Mutations in a minibinder against a GCN5-related N-acetyltransferase

The target is a GCN5-related N-acetyltransferase from Candidatus Contendobacter odensis.

Target sequence: MNAEVVLTMKVKIKRLKEDRADLFFDLMATIYSDSDYMLIEPNEVQQGKTKIKEMVINLLKQANSTILVAELNGFLVGFVLAKGGEYNRNHHCAYLVIGIRKDYQGRGIGKQLLEAIDVWAQKTNITRLELTVAQDNQPARVLYEKSGYVEDGMRKKSLYISGYYKDEIYMSKIFT

Starting binder, 70 residues: MSELGREALEKVQEALARGLNRVVVIVEDSVNRKLNADLIREALRDAGIRFRMRMEPRGFQTVFIIKLFQ

Structure prediction before any mutation:
């Protein structure tokens, strides 16, 4: 075999910077338009553009909060948002929202994002990560279970999607 | 220039400096195969590189095989 030069371009996980807030909003809008599991409907994302961008900027200023993005060739394909508690009694907790573009699902990006947020949590004063997931979202539940999340309880009828009430599972991961 | 185009060009220039005629670019993106091909072609053409390239889909990857003529 003749010698050759090989380049491999992989998904990279990076912390979102404030100057990319517009790019992050576009990612959210795309993910929410592609998914029936997100709390906020696509038209609510557009209606709340200014408020969402302000929330992102304020979140990134908090020492106990972050947004990590999955980037491929300059394009954002997924994210994990960790919003830390605002008060002394809950600043050790962070609530996660995770989203991956539909066409990029099923290839391990969710695992990469969860591994990266674990590293972030271990470097901060976060001892509890928490999230909710629809009861019937089996792929996401398997991902979280394999990532060390455990079920804390059920939130019955916490969502109304496409004419049906859905239950959510409250899950958490504790660092010691 | 795109990150993919820049990185591909750098590898092509490395190959030429080493007297090699083949560069393989593996991109973990099955969604934007044509766009990624166009980004690589644009970067190489703009730099005056003589080449042929074929694209081989491979699951969640796209493999671009670049043959150089110099």
């Amino acid at each position: 075999m003749n010698a050759e030069v090989v380049l491999t371009m992989k998904v990279k996980i990076k912390r979102l910077k404030e100057d990319r807030a517009d790019l992050f909003f576009d990612l959210m809008a795309t993910i929410y338009s592609d998914s029936d599991y997100m709390l906020i409907e696509p038209n609510e994302v557009q209606q709340g553009k200014t408020k969402i961008k302000e929330m992102v900027i304020n979140l990134l200023k908090q020492a106990n909060s972050t947004i990590l993005v999955a980037e491929l060739n300059g394009f954002l394909v997924g994210f994990v948002l960790a919003k830390g508690g605002e008060y002394n009694r809950n600043h050790h907790c962070a609530y996660l929202v995770i989203g991956i573009r539909k066409d990029y699902q099923g290839r391990g990006i969710g695992k990469q994002l969860l591994e990266a947020i674990d590293v972030w949590a271990q470097k901060t004063n976060i001892t509890r990560l928490e999230l909710t997931v629809a009861q019937d979202n089996q792929p996401a539940r398997v991902l979280y279970e394999k990532s060390g999340y455990v079920e804390d309880g059920m939130r019955k009828k916490s969502l109304y999607i496409s004419g049906y009430y859905k239950d959510e599972i409250y899950m958490s991961k504790i660092f010691t | 220039m795109s990150e993919l185009g820049r990185e591909a060009l750098e590898k092509v220039q490395e190959a030429l400096a080493r007297g090699l005629n083949r560069v393989v670019v593996i991109v973990e993106d099955s969604v934007n195969r044509k766009l990624n091909a166009d980004l690589i072609r644009e970067a190489l053409r703009d730099a005056g590189i003589r080449f042929r390239m074929r694209m081989e889909p491979r699951g969640f990857q796209t493999v671009f095989i670049i043959k150089l003529f110099q």

Everything said here about structure and binding comes from computer prediction, not measurement, and real binding may differ.

1. The first design carries two mutations, E28L and D29G, in the loop that follows the binder's first strand. Glu28 pairs with the target's Met9 through its backbone, while its side chain rests against the target's Lys10. Its neighbor Asp29 sits against the target's Leu72 and hydrogen-bonds to Tyr104. For the E28L, D29G variant, binding to the target probably deteriorates by a large margin, so the starting binder remains the working design. Neither new residue is placed with confidence, so their contacts can't be read. A likely factor is the loss of two negative charges, one of them beside a lysine, but the pair doesn't show which mutation matters more.

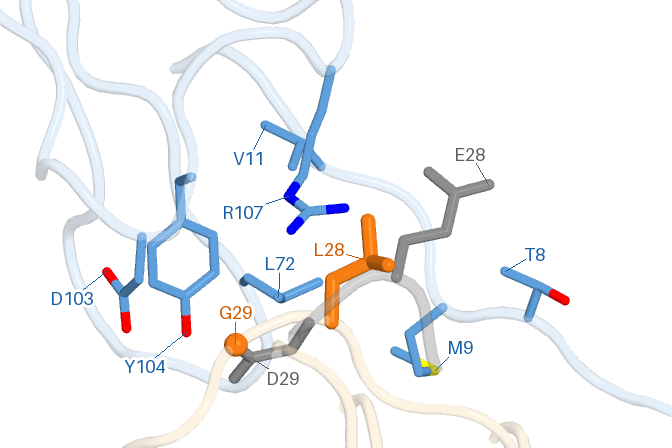
E28L and D29G in close-up, with the old side chains in gray, the new ones in orange and target residues, including Met9, Leu72 and Tyr104, in blue. Only one of the repeated predictions is pictured each time, with dashes for its possible hydrogen bonds; the text goes by what most predictions agree on, which may be fewer bonds.

2. The next design changes only the first of those loop positions, with E28D. The negative charge stays, but the side chain is shorter. As before, the residue being replaced pairs with the target's Met9 and lies along Lys10. Following E28D, this binder is predicted to bind the target more weakly, and the working design is unchanged. The model is again unsure where the new residue sits. Asp28 may reach Lys10 less easily than Glu28 does, but with no dependable contacts to compare, the cause stays open.

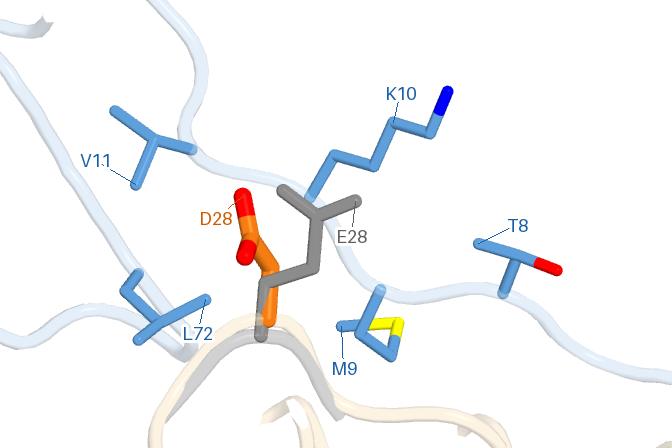
E28D beside the target's Met9, Lys10 and Leu72.

3. L35R moves to the binder's second helix. Leu35 is at the edge of the interface, only just within reach of the target's Phe75. The mutation replaces a greasy side chain with a long, positively charged one. Swap in L35R and the binder is predicted to end up about as strong as the working design, which therefore stays as it is. Arg35 finds no lasting partner on the target. Since Leu35 had little contact to lose, a flat result is unsurprising.

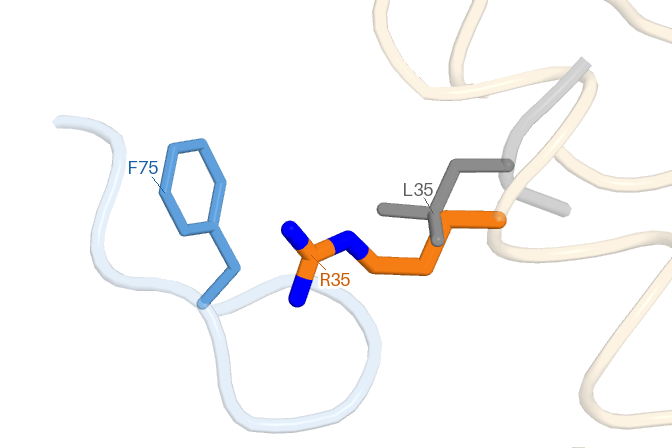
L35R on the binder's second helix, near the target's Phe75.

4. L20I falls in the loop just before the binder's first strand. Leu20 rests against the target's Ala3 and Glu4. Isoleucine has the same number of atoms and is just as greasy, but it branches closer to the backbone. In silico, the L20I variant's affinity improves over the working design, and L20I is carried forward. Ile20 keeps both contacts and adds the target's Val5, while the binder's Glu14 lets go of that same valine. The likely gain is a greasy residue meeting another greasy residue where a charged one had been.

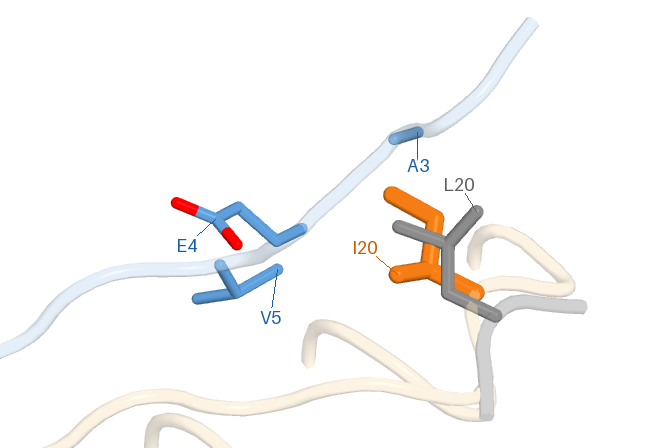
L20I against the target's Ala3, Glu4 and Val5.

5. F60N changes a loop residue far along the binder's chain. In the working design, Phe60 lies against the target's Arg107. Asparagine is smaller and polar, and it has no aromatic ring to offer the arginine. With the working design as the baseline, F60N is predicted to keep affinity for the target about level, and it isn't adopted. Asn60 still touches Arg107. The ring therefore seems to add little here, perhaps because a polar side chain also suits a charged neighbor.

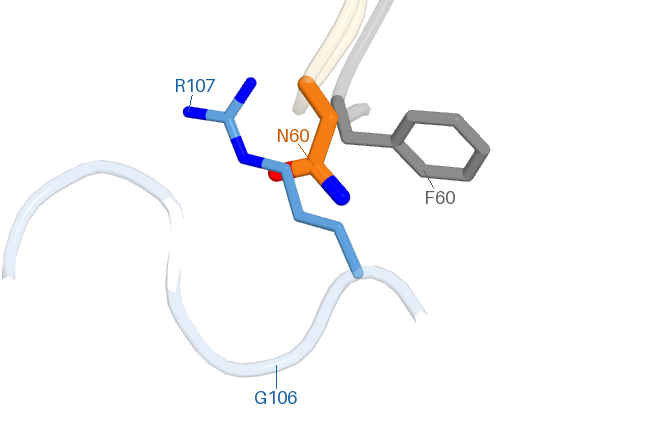
F60N near the target's Gly106 and Arg107.

6. This design joins E28D, now on the background that has Ile20, with L39H on the second helix. Glu28 pairs with the target's Met9, rests on Lys10 and makes a backbone hydrogen bond to Arg107. Leu39 has no lasting contact with the target. For the E28D, L39H variant, binding to the target probably improves by a large margin, and both mutations join the working design. Asp28 keeps its places at Met9 and Lys10 but loses the bond to Arg107. His39 hydrogen-bonds to the target's Asn73, which leucine's side chain cannot do. Nearby, the binder's Leu4 now also touches Met9, and Glu7 trades its contact with Met9 for a salt bridge to Lys12. The new bond at Asn73 is a plausible contributor, but the two mutations arrived together and the gain can't be divided between them.

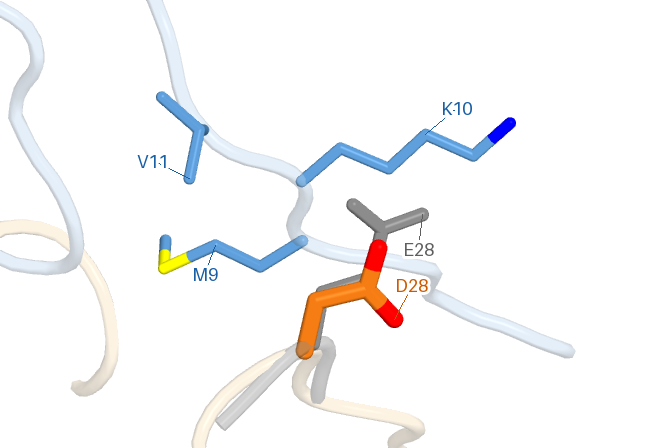
E28D in the Ile20 background, beside the target's Met9 and Lys10.

7. L4Q and R22Y alter two separate parts of the binder. Leu4, near the start of the first helix, touches the target's Met9 and Asn73 and makes a backbone hydrogen bond to Asn73. Arg22, at the start of the first strand, forms a salt bridge with the target's Glu4 and pairs with Val5 through its backbone. Following L4Q and R22Y, this binder is expected to bind the target much more weakly, and neither mutation is kept. The model places neither new residue with confidence. Glutamine puts a polar group where leucine met greasy Met9, which may be part of the cost, though the pair leaves each mutation's share unknown.

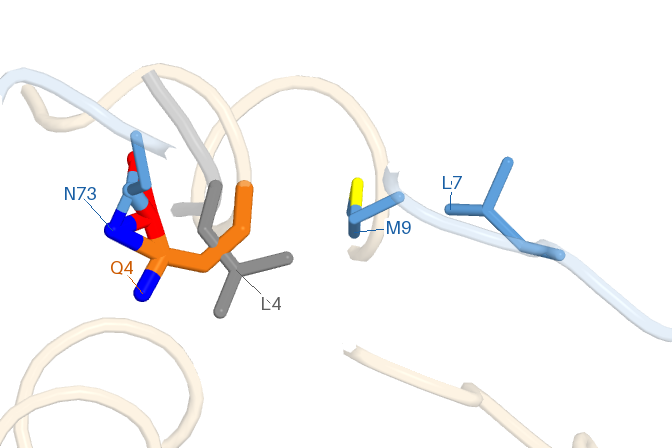
L4Q on the first helix, near the target's Leu7, Met9 and Asn73.

8. L35R returns, this time in a binder that also has Ile20, Asp28 and His39. Leu35 now makes no lasting contact with the target. Swap in L35R and the binder is predicted to end up stronger than the working design, so Arg35 is carried forward. Its side chain hydrogen-bonds to the backbone of the target's Asn73, the residue His39 also holds, and the binder's Asn32 settles against Phe75. The same mutation made no real difference in the starting binder, where Arg35 had no partner. The new hydrogen bond is a reasonable explanation for the change.

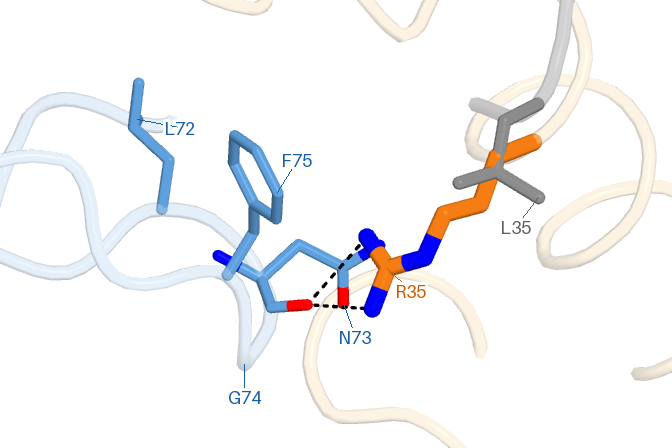
L35R in the updated binder, near the target's Asn73, Gly74 and Phe75.

9. I26D and S30P come together. Ile26, in the middle of the first strand, pairs with the target's Leu7 and Met9 through its backbone and rests its side chain on Thr8. Ser30, in the following loop, hydrogen-bonds to Arg107. In silico, the I26D, S30P variant's affinity is about on par with the working design, which stays in place. Asp26 keeps the backbone pairing but loses the contact with Thr8, while Pro30 gives up Arg107 and leans on the target's Tyr104. The surviving strand pairing may explain why so little changes, though a gain at one position could also be hiding a loss at the other.

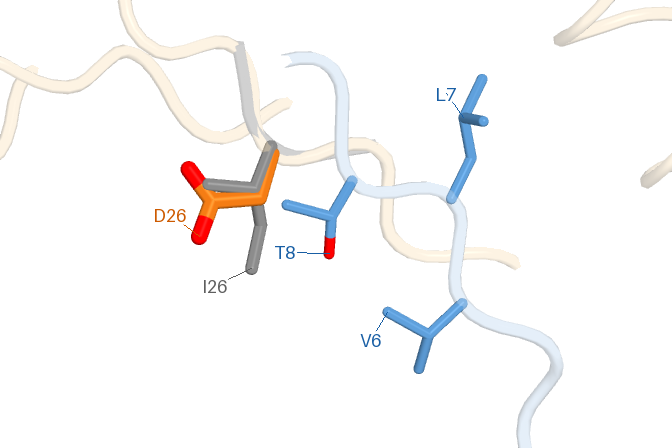
I26D on the first strand, beside the target's Val6, Leu7 and Thr8.

10. E3Q and V31L are tried next. Glu3, near the start of the first helix, touches the target's Met9, forms a salt bridge with Lys12 and makes a backbone hydrogen bond to Asn73, though it also sits near the like-charged Glu71. Val31, in the loop after the first strand, rests on Tyr104. With the working design as the baseline, E3Q with V31L is predicted to lower affinity for the target, and neither is adopted. Gln3 keeps only Met9, while Leu31 holds Tyr104 and adds Asp103. Neutral glutamine can't form a salt bridge with Lys12, so that loss is a likely factor, but V31L hasn't been tested separately.

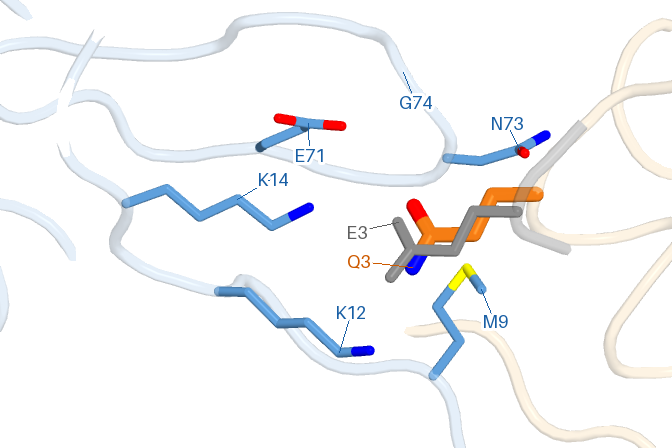
E3Q near the target's Met9, Lys12, Glu71 and Asn73.

11. A8R puts a large, positively charged side chain on the first helix. The small Ala8 it replaces only just reaches the target's Leu7. For the A8R variant, binding to the target probably deteriorates sharply, and alanine stays. This happens even though Arg8 touches Leu7 and Met9 and hydrogen-bonds to the backbone of Thr8. It also brings positive charge close to the target's Lys12. Elsewhere, the binder's Glu3 loses both Met9 and its salt bridge to Lys12, and Leu4 loses its backbone bond to Asn73. Valine 25, Ile26 and Arg35 each gain a contact, with Met9, Val6 and Phe75 respectively. Repulsion from Lys12 and the bulk of the arginine are likely reasons that the added contacts don't pay off.

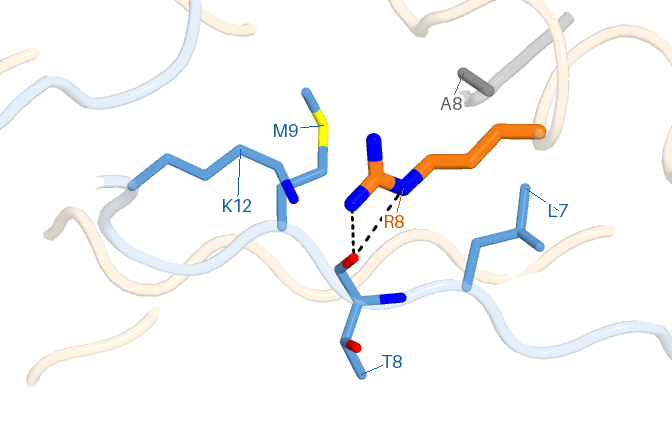
A8R near the target's Leu7, Thr8, Met9 and Lys12, with the old binder laid onto the new pose.

12. R18Y and F60L are paired in this design. Arg18, toward the end of the first helix, is only marginally in touch with the target's Val5. Phe60 still lies against Arg107. Following R18Y and F60L, this binder is predicted to bind the target about as strongly as before, so the working design stands. Tyr18 has no lasting contact, while Leu60 stays against Arg107 and adds a backbone hydrogen bond to it. Position 18 had little to lose, and position 60 keeps its neighbor, which fits the level outcome.

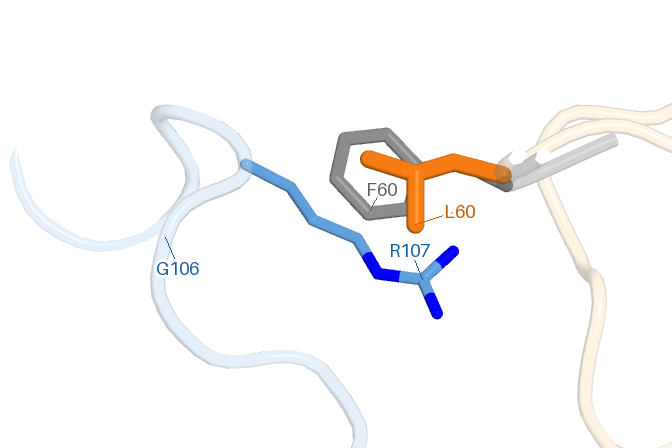
F60L near the target's Gly106 and Arg107.

13. E7K reverses a charge on the first helix. The binder's Glu7 rests against the target's Leu7 and forms a salt bridge with Lys12. Swap in E7K and the binder is predicted to end up much like the working design, which is kept. Lys7 remains against the target's Leu7 but now faces Lys12 with the same charge. Simple electrostatics would suggest a loss, so the contacts don't explain this result.

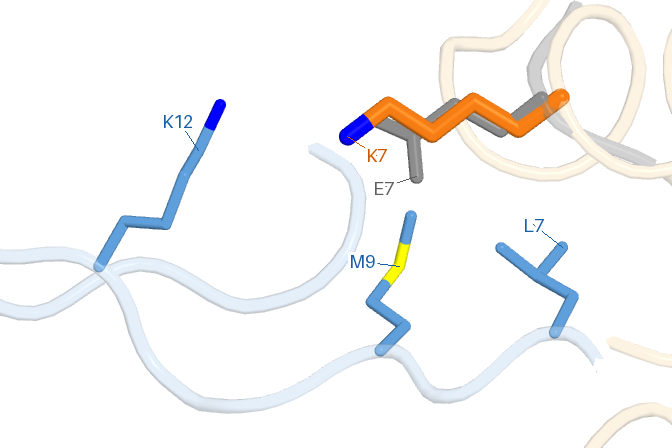
E7K near the target's Leu7, Met9 and Lys12.

14. R22V tests the start of the first strand by itself. Arg22 forms a salt bridge with the target's Glu4 and pairs with Val5 through its backbone. In silico, the R22V variant's affinity is roughly on par with the working design, and arginine stays. Val22 touches Ala3, and its backbone pairing moves to Glu4. Around it, the binder's Arg18 takes up a salt bridge with Glu4 and Val23 gains Val6. Lys11 exchanges Val5 and Leu7 for Val6, while Ala15 loses Val5. Arg18 may be making up for the charge that Arg22 supplied.

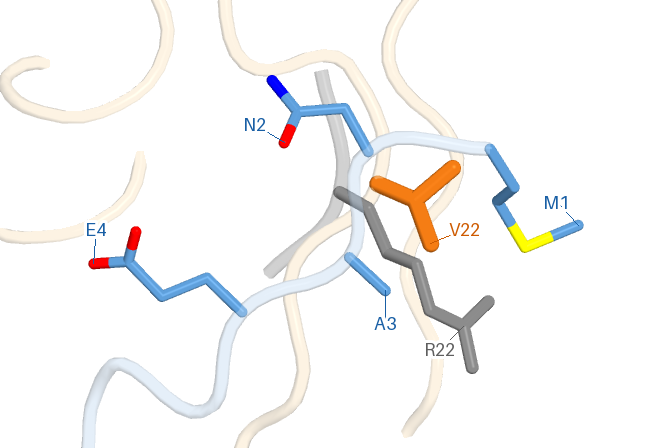
R22V beside the target's Ala3 and Glu4.

15. E14Y places an aromatic ring on the first helix, where Glu14 has only a marginal contact with the target's Val5. With the working design as the baseline, E14Y is predicted to keep affinity for the target about the same, and it isn't carried forward. Tyr14 does rest firmly against Val5. One more contact with a single small, greasy residue may simply be worth little here.

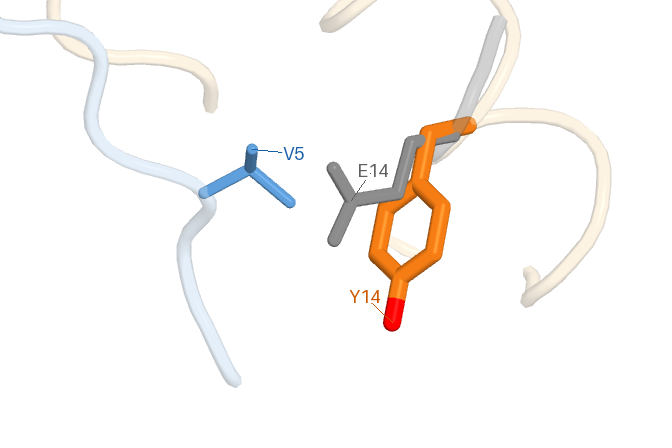
E14Y next to the target's Val5.

16. L4T revisits the start of the first helix without a second mutation. Leu4 touches the target's Met9 and Asn73 and makes a backbone hydrogen bond to Asn73. For the L4T variant, binding to the target probably deteriorates by a large margin, and leucine stays. Thr4 still touches Met9 and hydrogen-bonds to Asn73. Around it, the binder's Glu3 leaves Met9 for Asn73 and the backbone of Gly74, Val25 gains Met9, Glu7 loses Leu7 and Val23 loses Val5. Threonine is smaller and more polar than leucine, so weaker greasy contact is a likely reason.

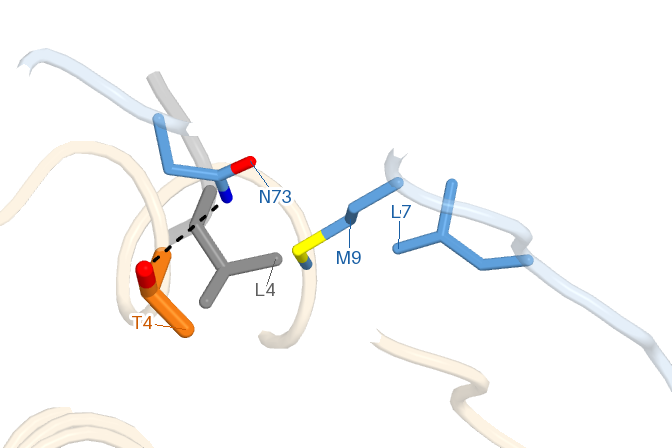
L4T near the target's Leu7, Met9 and Asn73.

17. H39F replaces the histidine on the second helix, which hydrogen-bonds to the target's Asn73, with a greasy aromatic residue. Following H39F, this binder is expected to bind the target much more weakly, and His39 stays. Phe39 barely reaches Asn73. The binder's Arg35 also loses its hydrogen bond to the backbone of Asn73, and Asn32 loses Phe75. Phenylalanine's side chain can't replace histidine's hydrogen bond, which probably accounts for at least part of the drop.

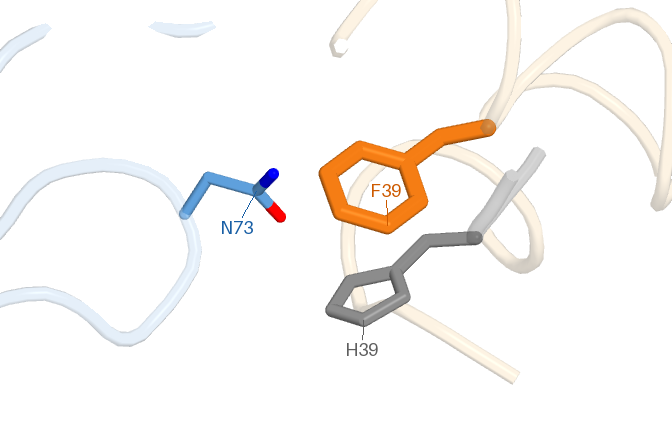
H39F at the target's Asn73.

The best design overall is the one reached with L35R in the eighth paragraph. It differs from the starting binder by L20I, E28D, L35R and L39H, and its predicted binding is far better than the starting binder's.

Final binder: MSELGREALEKVQEALARGINRVVVIVDDSVNRKRNADHIREALRDAGIRFRMRMEPRGFQTVFIIKLFQ

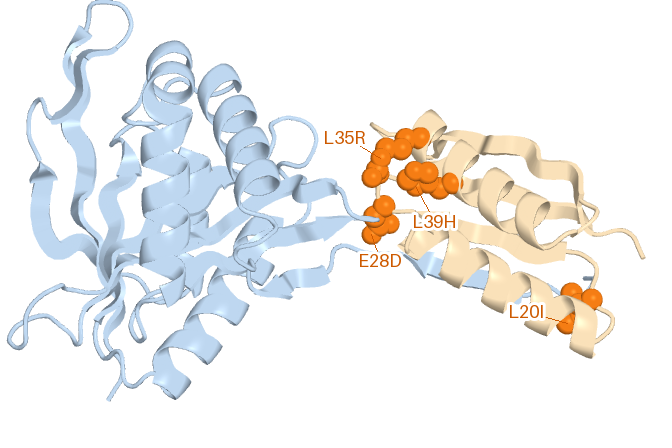
The whole final complex, with the target in pale blue, the binder in pale orange and the side chains that differ from the start shown as orange spheres.

What does this target want from a binder, as far as the predictions go? They favor a first strand whose backbone pairs with the target's edge from Val5 to Met9. Side chains there seem negotiable: R22V is level on its own, and so is I26D alongside S30P. Just before the strand, position 20 favors isoleucine, which reaches Val5.

On the first helix, position 4 calls for a greasy leucine against Met9. Threonine alone is costly there, and glutamine fares badly in a pair. Position 8 should stay small, and a positive charge near Lys12 is best avoided there. Glutamate at position 3 suits Lys12, though the evidence comes from a paired change. Positions 7 and 14 look tolerant.

On the second helix, Asn73 rewards side chains that can hydrogen-bond. Histidine at 39 is well supported, since phenylalanine loses much of the predicted affinity. Arginine at 35 helps only in the improved background.

In the loop after the strand, negative residues at 28 and 29 appear to suit Lys10 and Tyr104, but the choice between aspartate and glutamate at 28 remains unsettled. Position 60 accepts asparagine, and probably leucine, against Arg107. Above all, the predictions warn against judging a mutation by its new contacts alone: A8R gains several and still loses badly.